Mutations in a nanobody designed against a YbaB/EbfC family protein

A helix-borne tryptophan was the only aromatic residue at the chosen site on the target, a YbaB/EbfC family DNA-binding protein. Beside it lay several alanines and the edge of a β-strand. All structures and binding effects described here were predicted by computation, and none was an experimental finding.

Target sequence: MGREIDEAWIDEAVERYQRIEARLAELDRAARGVEVTVRSPDGLVEVVVTADGTVRDVRIQGKACTDAELSRAVRDAVVAAADAAAWARQKLHAETFGEYRPLT

Starting nanobody (VHH): QLQLVESGGGLVQPGGSLRLSCEASGFDSGIDDMYWYRQAPGKQRELVAFIKSDGGIDYADSVKGRFTISRDNAKNTVYLQMNSLRPEDTAIYYCAKAITLGGFEVWYWGKGTPVTVSS

In silico complex, binder last:
């Protein structure tokens, strides 16, 4: 085998990277298929995201509040939704790549 | 995989029966706290039934006495037995699981299984 890079070594490296890219594409497709709804404790705001982090909807439940209160409630719900999406993606990453977790 | 997969939907005549299944995978707590919701065309998603780990079971008033929720922990599956079906039961049926993170309710949803009750 020697220490030199030969054509077989390059072919194997290319095939390995292609398999990794295919698995990453699978993860992205799976994440887009996982829908998560986050509801604030006061029930004022719901945020719908997919596990890839995409916000699909923001729902307000028609309660009277100041603009400032509503803005804070929406911001907190979006942050919580981002956290929930990241958690779901991490679970999918573990399933896609087995026990190996390169992103941690 | 982190999934909730519903099955068993279809077309049925009024007065008929269907049994929906929801298989859960990838969740640490399995099927201990599970919900069935439905969404008719042009309407908001509404609760149909739930089953909790503490033995709590409840139903929407519109389905009490006709629908029964149950679970099989060995199969990681929750069922919704729907009897005496009516046209107003026509909807996409979703199973769902909720957890609490940082004071927020976080809901995970299946993709839904369509049920049509029509002659």
């Amino acid at each position: 085998m020697g220490r030199e890079i030969d054509e077989a070594w390059i072919d194997e490296a290319v095939e390995r990277y292609q398999r990794i890219e295919a698995r990453l594409a699978e993860l992205d497709r799976a994440a887009r298929g996982v829908e998560v709804t986050v509801r604030s404790p006061d029930g004022l705001v719901e945020v719908v995201v997919t596990a890839d982090g995409t916000v699909r909807d923001v729902r307000i439940q028609g309660k009277a509040c100041t603009d400032a209160e509503l803005s804070r409630a929406v911001r907190d719900a979006v942050v919580a939704a981002a956290d929930a999406a990241a958690w779901a993606r991490q679970k999918l990453h573990a399933e896609t790549f087995g026990e190996y977790r390169p992103l941690t | 995989q982190l999934q909730l997969v519903e099955s068993g939907g279809g077309l049925v005549q009024p007065g008929g029966s269907l049994r929906l299944s929801c298989e859960a995978s990838g969740f640490d707590s399995g099927i201990d706290d599970m919900y069935w919701y439905r969404q008719a065309p042009g309407k908001q998603r509404e609760l149909v039934a739930f089953i909790k780990s503490d033995g709590g079971i409840d139903y929407a008033d519109s389905v009490k006495g006709r629908f029964t929720i149950s679970r099989d922990n060995a199969k990681n599956t929750v069922y919704l037995q729907m009897n005496s079906l009516r046209p107003e039961d026509t909807a996409i049926y979703y199973c769902a699981k909720a957890i609490t993170l940082g004071g927020f309710e976080v809901w995970y949803w299946g993709k839904g299984t369509p049920v049509t009750v029509s002659s």

Numbering was sequential along each chain, with no antibody scheme applied. Binder E105 and W107 in CDR3, with framework W109, paired backbone to backbone with target strand residues R39, T37 and E35, respectively. Between them, binder F104, V106 and Y108 bridged strand and helix, the last reaching the target tryptophan, W87. Binder Q1, L2 and D28 met the helix farther along.

Trial 1. Predicted binding strength for F104->Q/E105->D/V106->W was lower than for the starting design. Binder F104 had nestled among target V38, S40, P41, D76, A77 and A80, E105 had formed a salt bridge with target R39, and V106 had rested on target V38 and A84. The variant could not be placed reliably, and no single mutation could be blamed.

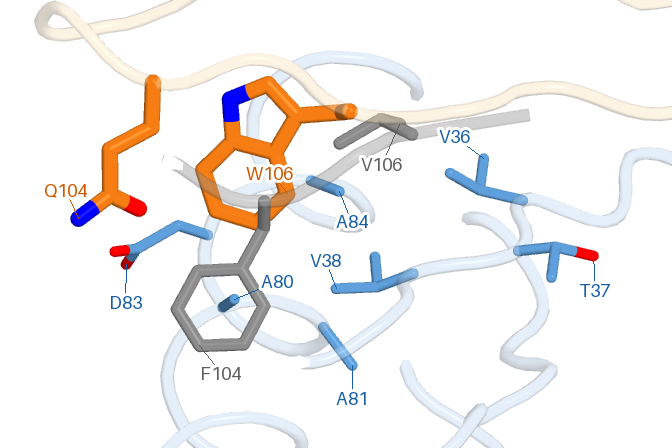
Binder V106->W and F104->Q near target V36, V38, A80 and A84, with old side chains gray, new ones orange and target residues blue. These views use one predicted model apiece and draw its polar contacts as dashes; some don't hold up in repeat predictions, and the text doesn't count them.

Trial 2. For F104->R, the computed binding verdict was unfavorable. No dependable complex emerged. A flexible, charged side chain was probably a poor substitute for a flat ring in the largely nonpolar hollow around target V38, P41, A77 and A80, despite the neighboring acid D76.

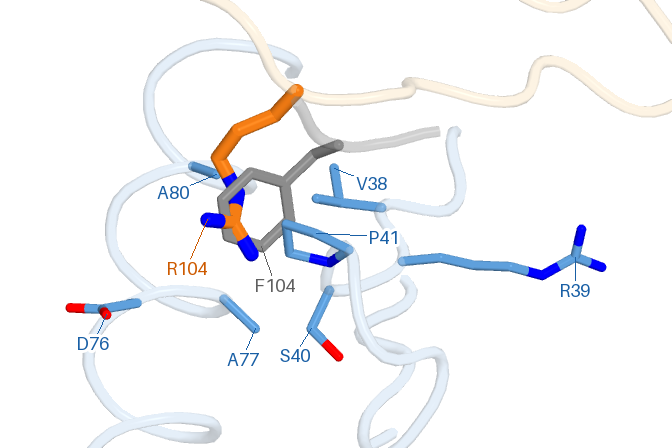
Binder F104->R with target V38, P41, D76 and A80.

Trial 3. In the F104->G variant, the modelled interaction with the target was weakened. The binder's placement became uncertain. Glycine offered no side chain to fill the hollow, and may also have loosened the loop just before its strand pairing.

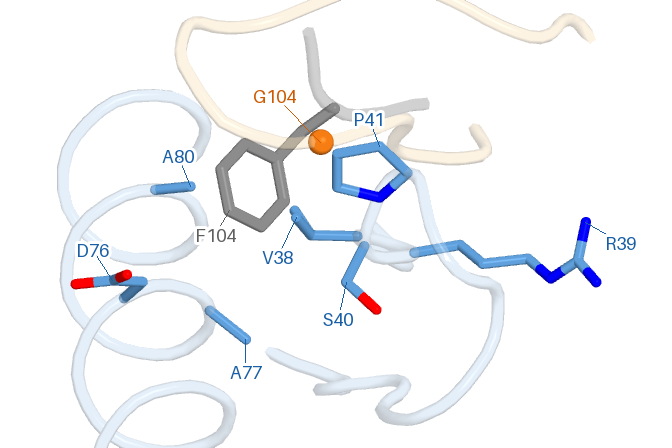
Binder F104->G, laid onto the earlier pose, with target V38, P41 and A80.

Trial 4. The predicted outcome of D28->E/V106->M/W107->Y for engagement of the target was a loss. Binder D28 in CDR1 had formed a salt bridge with target K91, while V106 had lain against target V38 and A84, and W107 against T37. Each mutation kept the residue's broad chemical class, yet the variant lacked a trustworthy pose, leaving the cause unresolved.

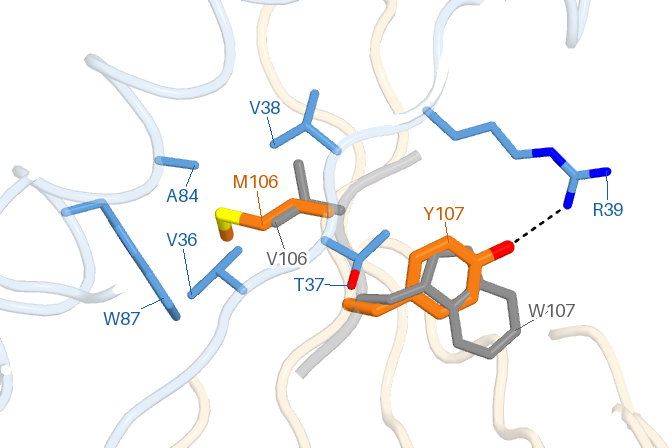
Binder W107->Y and V106->M with target T37, V38 and A84.

Trial 5. Binding of G103->H/F104->I/W107->M was expected to be weaker than that of the running best. Binder G103 had only grazed target P41, whereas the other mutations removed aromatic rings from the hollow and from target T37. Loss of that packing was a plausible cause, but the new contacts could not be established.

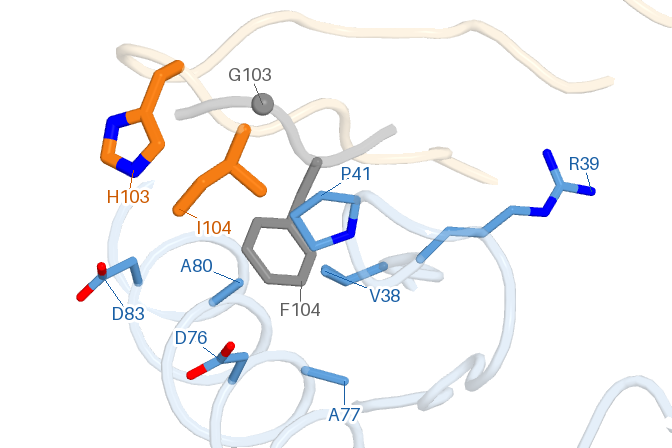
Binder F104->I and G103->H with target V38, P41, D76 and A80.

Trial 6. For G103->R, the predicted verdict on binding was favorable. The arginine lay against target P41, supplying packing surface that glycine lacked. Other contacts shifted: binder I99, L101 and V106 gained target W87, A84 and V36, respectively, while V106 left target V38 and Y108 left V36 and W87. The benefit may therefore have involved much of CDR3. The mutation was carried forward.

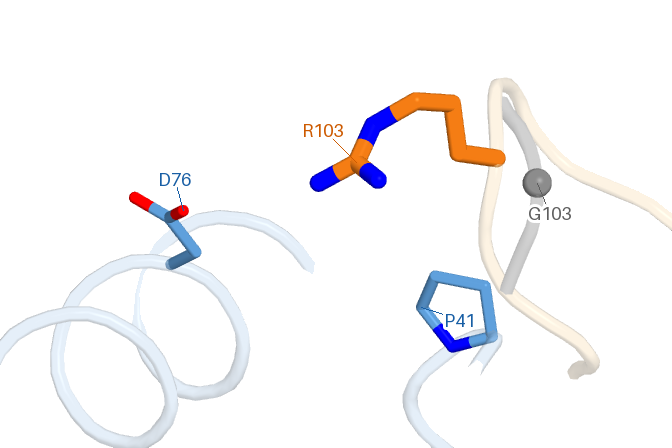
Binder G103->R with target P41 and D76.

Trial 7. With L101->R, the computed interaction was strengthened. The CDR3 leucine had touched target A84; arginine instead formed a salt bridge with target D83 and leaned on W87. Its long chain and charged tip appeared well suited to an acid beside an aromatic ring. Binder I99 lost target W87, and Y108 regained target V36. This variant became the running best.

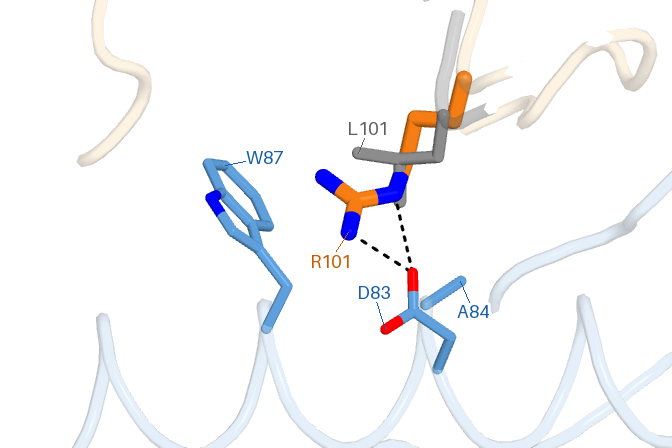
Binder L101->R with target D83, A84 and W87.

Trial 8. The modelled result of G26->Y/V106->M was a loss of engagement. In CDR1, G26 had skimmed target K91 and E95, and tyrosine merely brushed E95. Binder M106 reached target V38 as well as A84, which valine already contacted. These contacts did not explain the decline.

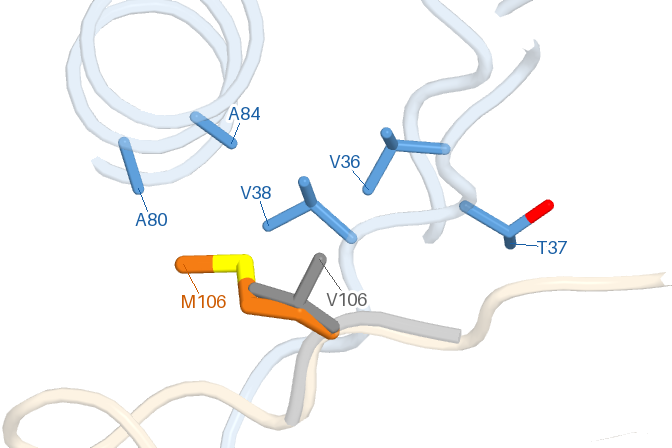
Binder V106->M with target V36, V38 and A84.

Trial 9. Predicted binding strength for D28->L/R101->Y/F104->L was far lower than for the running best. The mutations removed the charges that had paired with target K91 and D83, along with the ring in the hollow. No reliable arrangement was found, and any of these changes could have contributed.

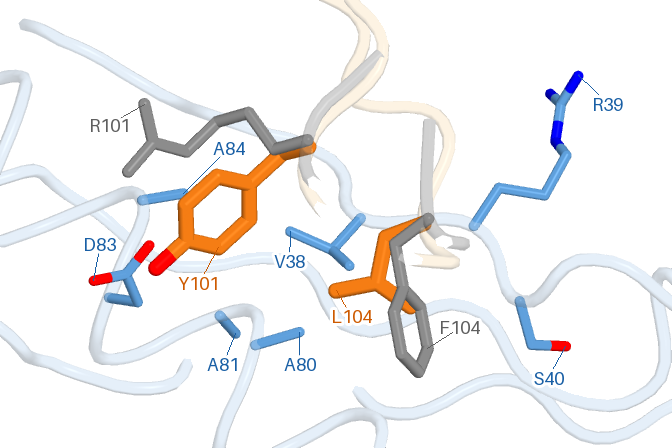
Binder F104->L and R101->Y, laid onto the earlier pose, with target V38, A80 and D83.

Trial 10. For F104->Y/E105->S, the computed verdict was favorable. Tyrosine kept the phenylalanine's contacts except for target D76. Serine preserved the backbone hydrogen bond to target R39 but gave up the salt bridge, and a salt bridge between binder R103 and target D76 also disappeared. The contacts offered no clear reason for the gain. Both mutations were retained.

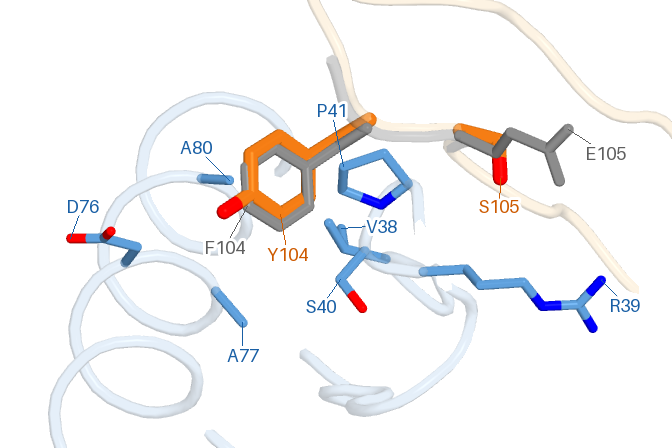
Binder F104->Y and E105->S with target V38, R39, P41 and D76.

Trial 11. In the Y104->Q variant, the predicted interaction was greatly weakened. The binder adopted a different pose, with glutamine out of the hollow and only glancing off target E35. This suggested that the ring helped to hold CDR3 in position along the strand.

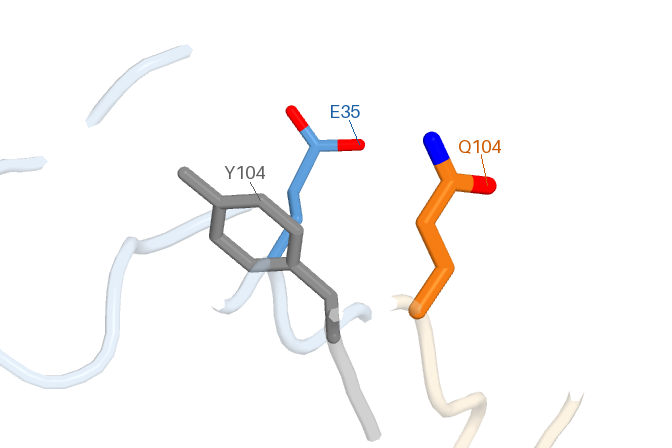
Binder Y104->Q with target E35, the old binder laid onto the new pose.

Trial 12. The expected outcome of A98->E/R103->G/W107->F for engagement was an improvement. Binder position 98 in CDR3 had no persistent target contact before or after, and restoring G103 surrendered most of the contact with target P41. F107 kept the backbone bond to target T37 and the packing against R39, but no longer covered T37. Elsewhere, binder F27 met target W87, framework R45 formed a salt bridge with target E35, and L2 gained a backbone hydrogen bond to target E95; L2 and V106 lost target V34 and V36, respectively. The mutations were carried forward together, their separate effects unknown.

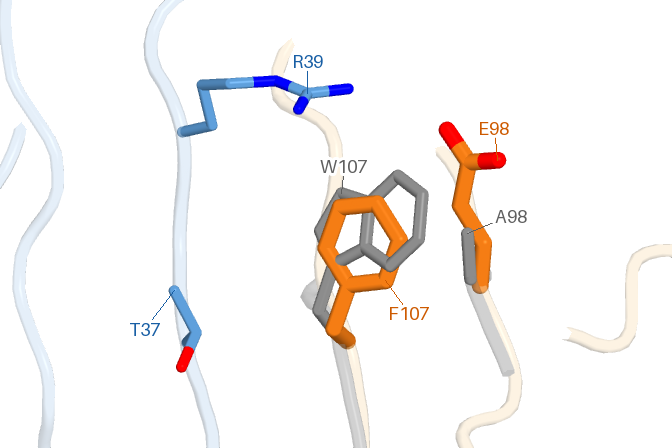
Binder W107->F and A98->E with target T37 and R39.

Trial 13. Computed binding strength for Y104->F was about level with the running best. Phenylalanine occupied the same hollow and recovered contact with target D76. The hydroxyl thus seemed dispensable, hinting that E105->S had mattered in trial 10, although the background had since changed. Y104 stayed.

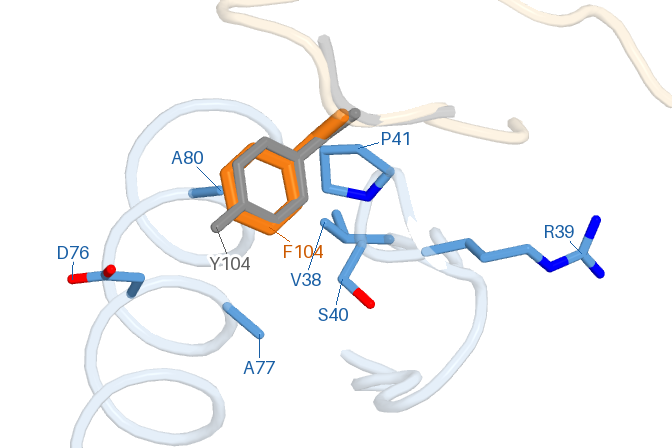
Binder Y104->F with target V38, P41, D76 and A80.

Trial 14. For Y104->K, the predicted binding verdict was strongly unfavorable. With the ring gone from target V38, P41 and the adjacent alanines, no credible pose remained. Like arginine earlier, lysine probably matched this surface poorly in both shape and polarity.

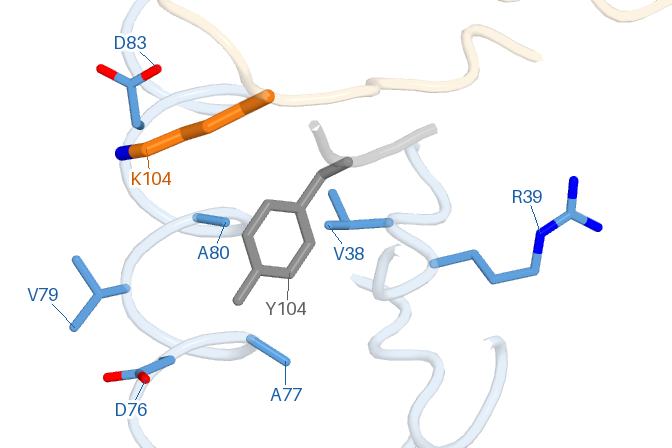
Binder Y104->K, laid onto the earlier pose, with target V38, D76 and A80.

Trial 15. In the V106->E/Y108->R variant, the modelled interaction was severely weakened. E106 kept target A84 but lost V38. Binder Y108 had packed against target V36 and W87 and hydrogen-bonded to the A84 backbone; arginine turned instead to target V34 and the E35 backbone. Binder L2 also lost its hold on target W87, A88 and E95. Introducing charges into the nonpolar seam between strand and helix was the likely cost, though neither mutation was tested alone.

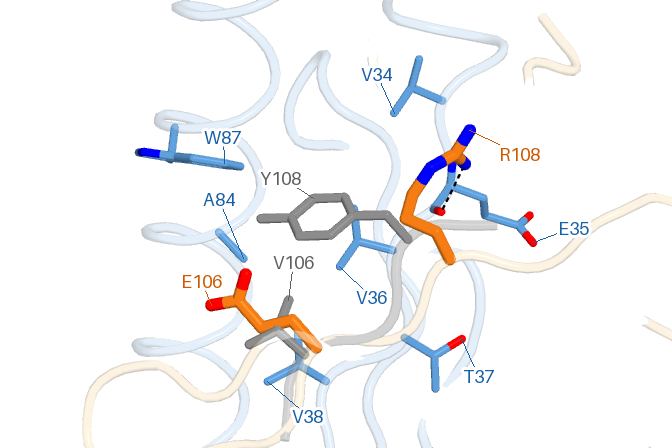
Binder Y108->R and V106->E with target V34, E35, V36, A84 and W87.

Trial 16. G30->R/D54->G/F107->Y brought essentially no change in predicted engagement. Binder positions 30 in CDR1 and 54 in CDR2 made no lasting target contact in either form. Y107 kept the backbone bond to target T37 and the packing against R39, adding a hydrogen bond to R39 without evident net benefit. The running best was unchanged.

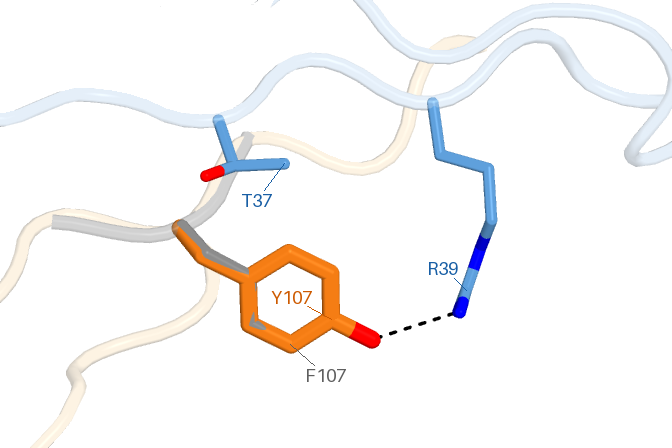
Binder F107->Y with target T37 and R39.

The best design overall came from trial 12 and differed from the start by A98->E/L101->R/F104->Y/E105->S/W107->F. It was predicted to bind far better than the starting nanobody, through a confidently modelled interface.

Final sequence: QLQLVESGGGLVQPGGSLRLSCEASGFDSGIDDMYWYRQAPGKQRELVAFIKSDGGIDYADSVKGRFTISRDNAKNTVYLQMNSLRPEDTAIYYCAKEITRGGYSVFYWGKGTPVTVSS

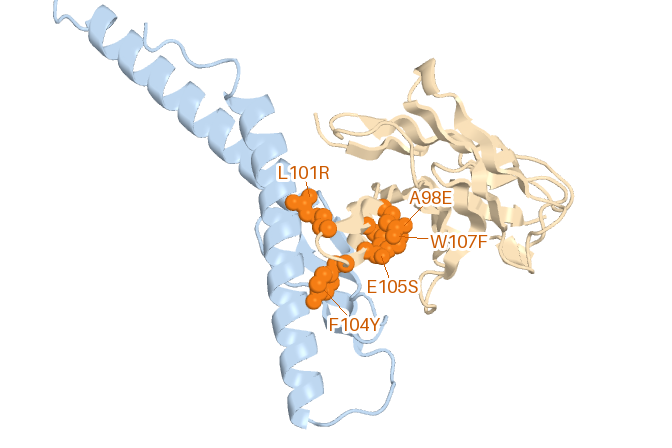
The final complex, with the target pale blue, the binder pale orange and side chains that differ from the start as orange spheres.

The predictions favored a binder whose residues 105, 107 and 109 paired with the backbone of the target strand while the intervening side chains filled the seam beside the helix. The clearest preference was for phenylalanine or tyrosine at binder 104. Arginine at 101 was favored over leucine beside target D83 and W87. Less directly, the results supported valine at 106 and tyrosine at 108, while serine sufficed at 105 and several aromatic rings were accommodated at 107. Binder L2, F27, D28 and R45 supplied surrounding packing and salt bridges. The predictions argued against glycine, glutamine or basic residues at 104, and against charging 106 and 108 together.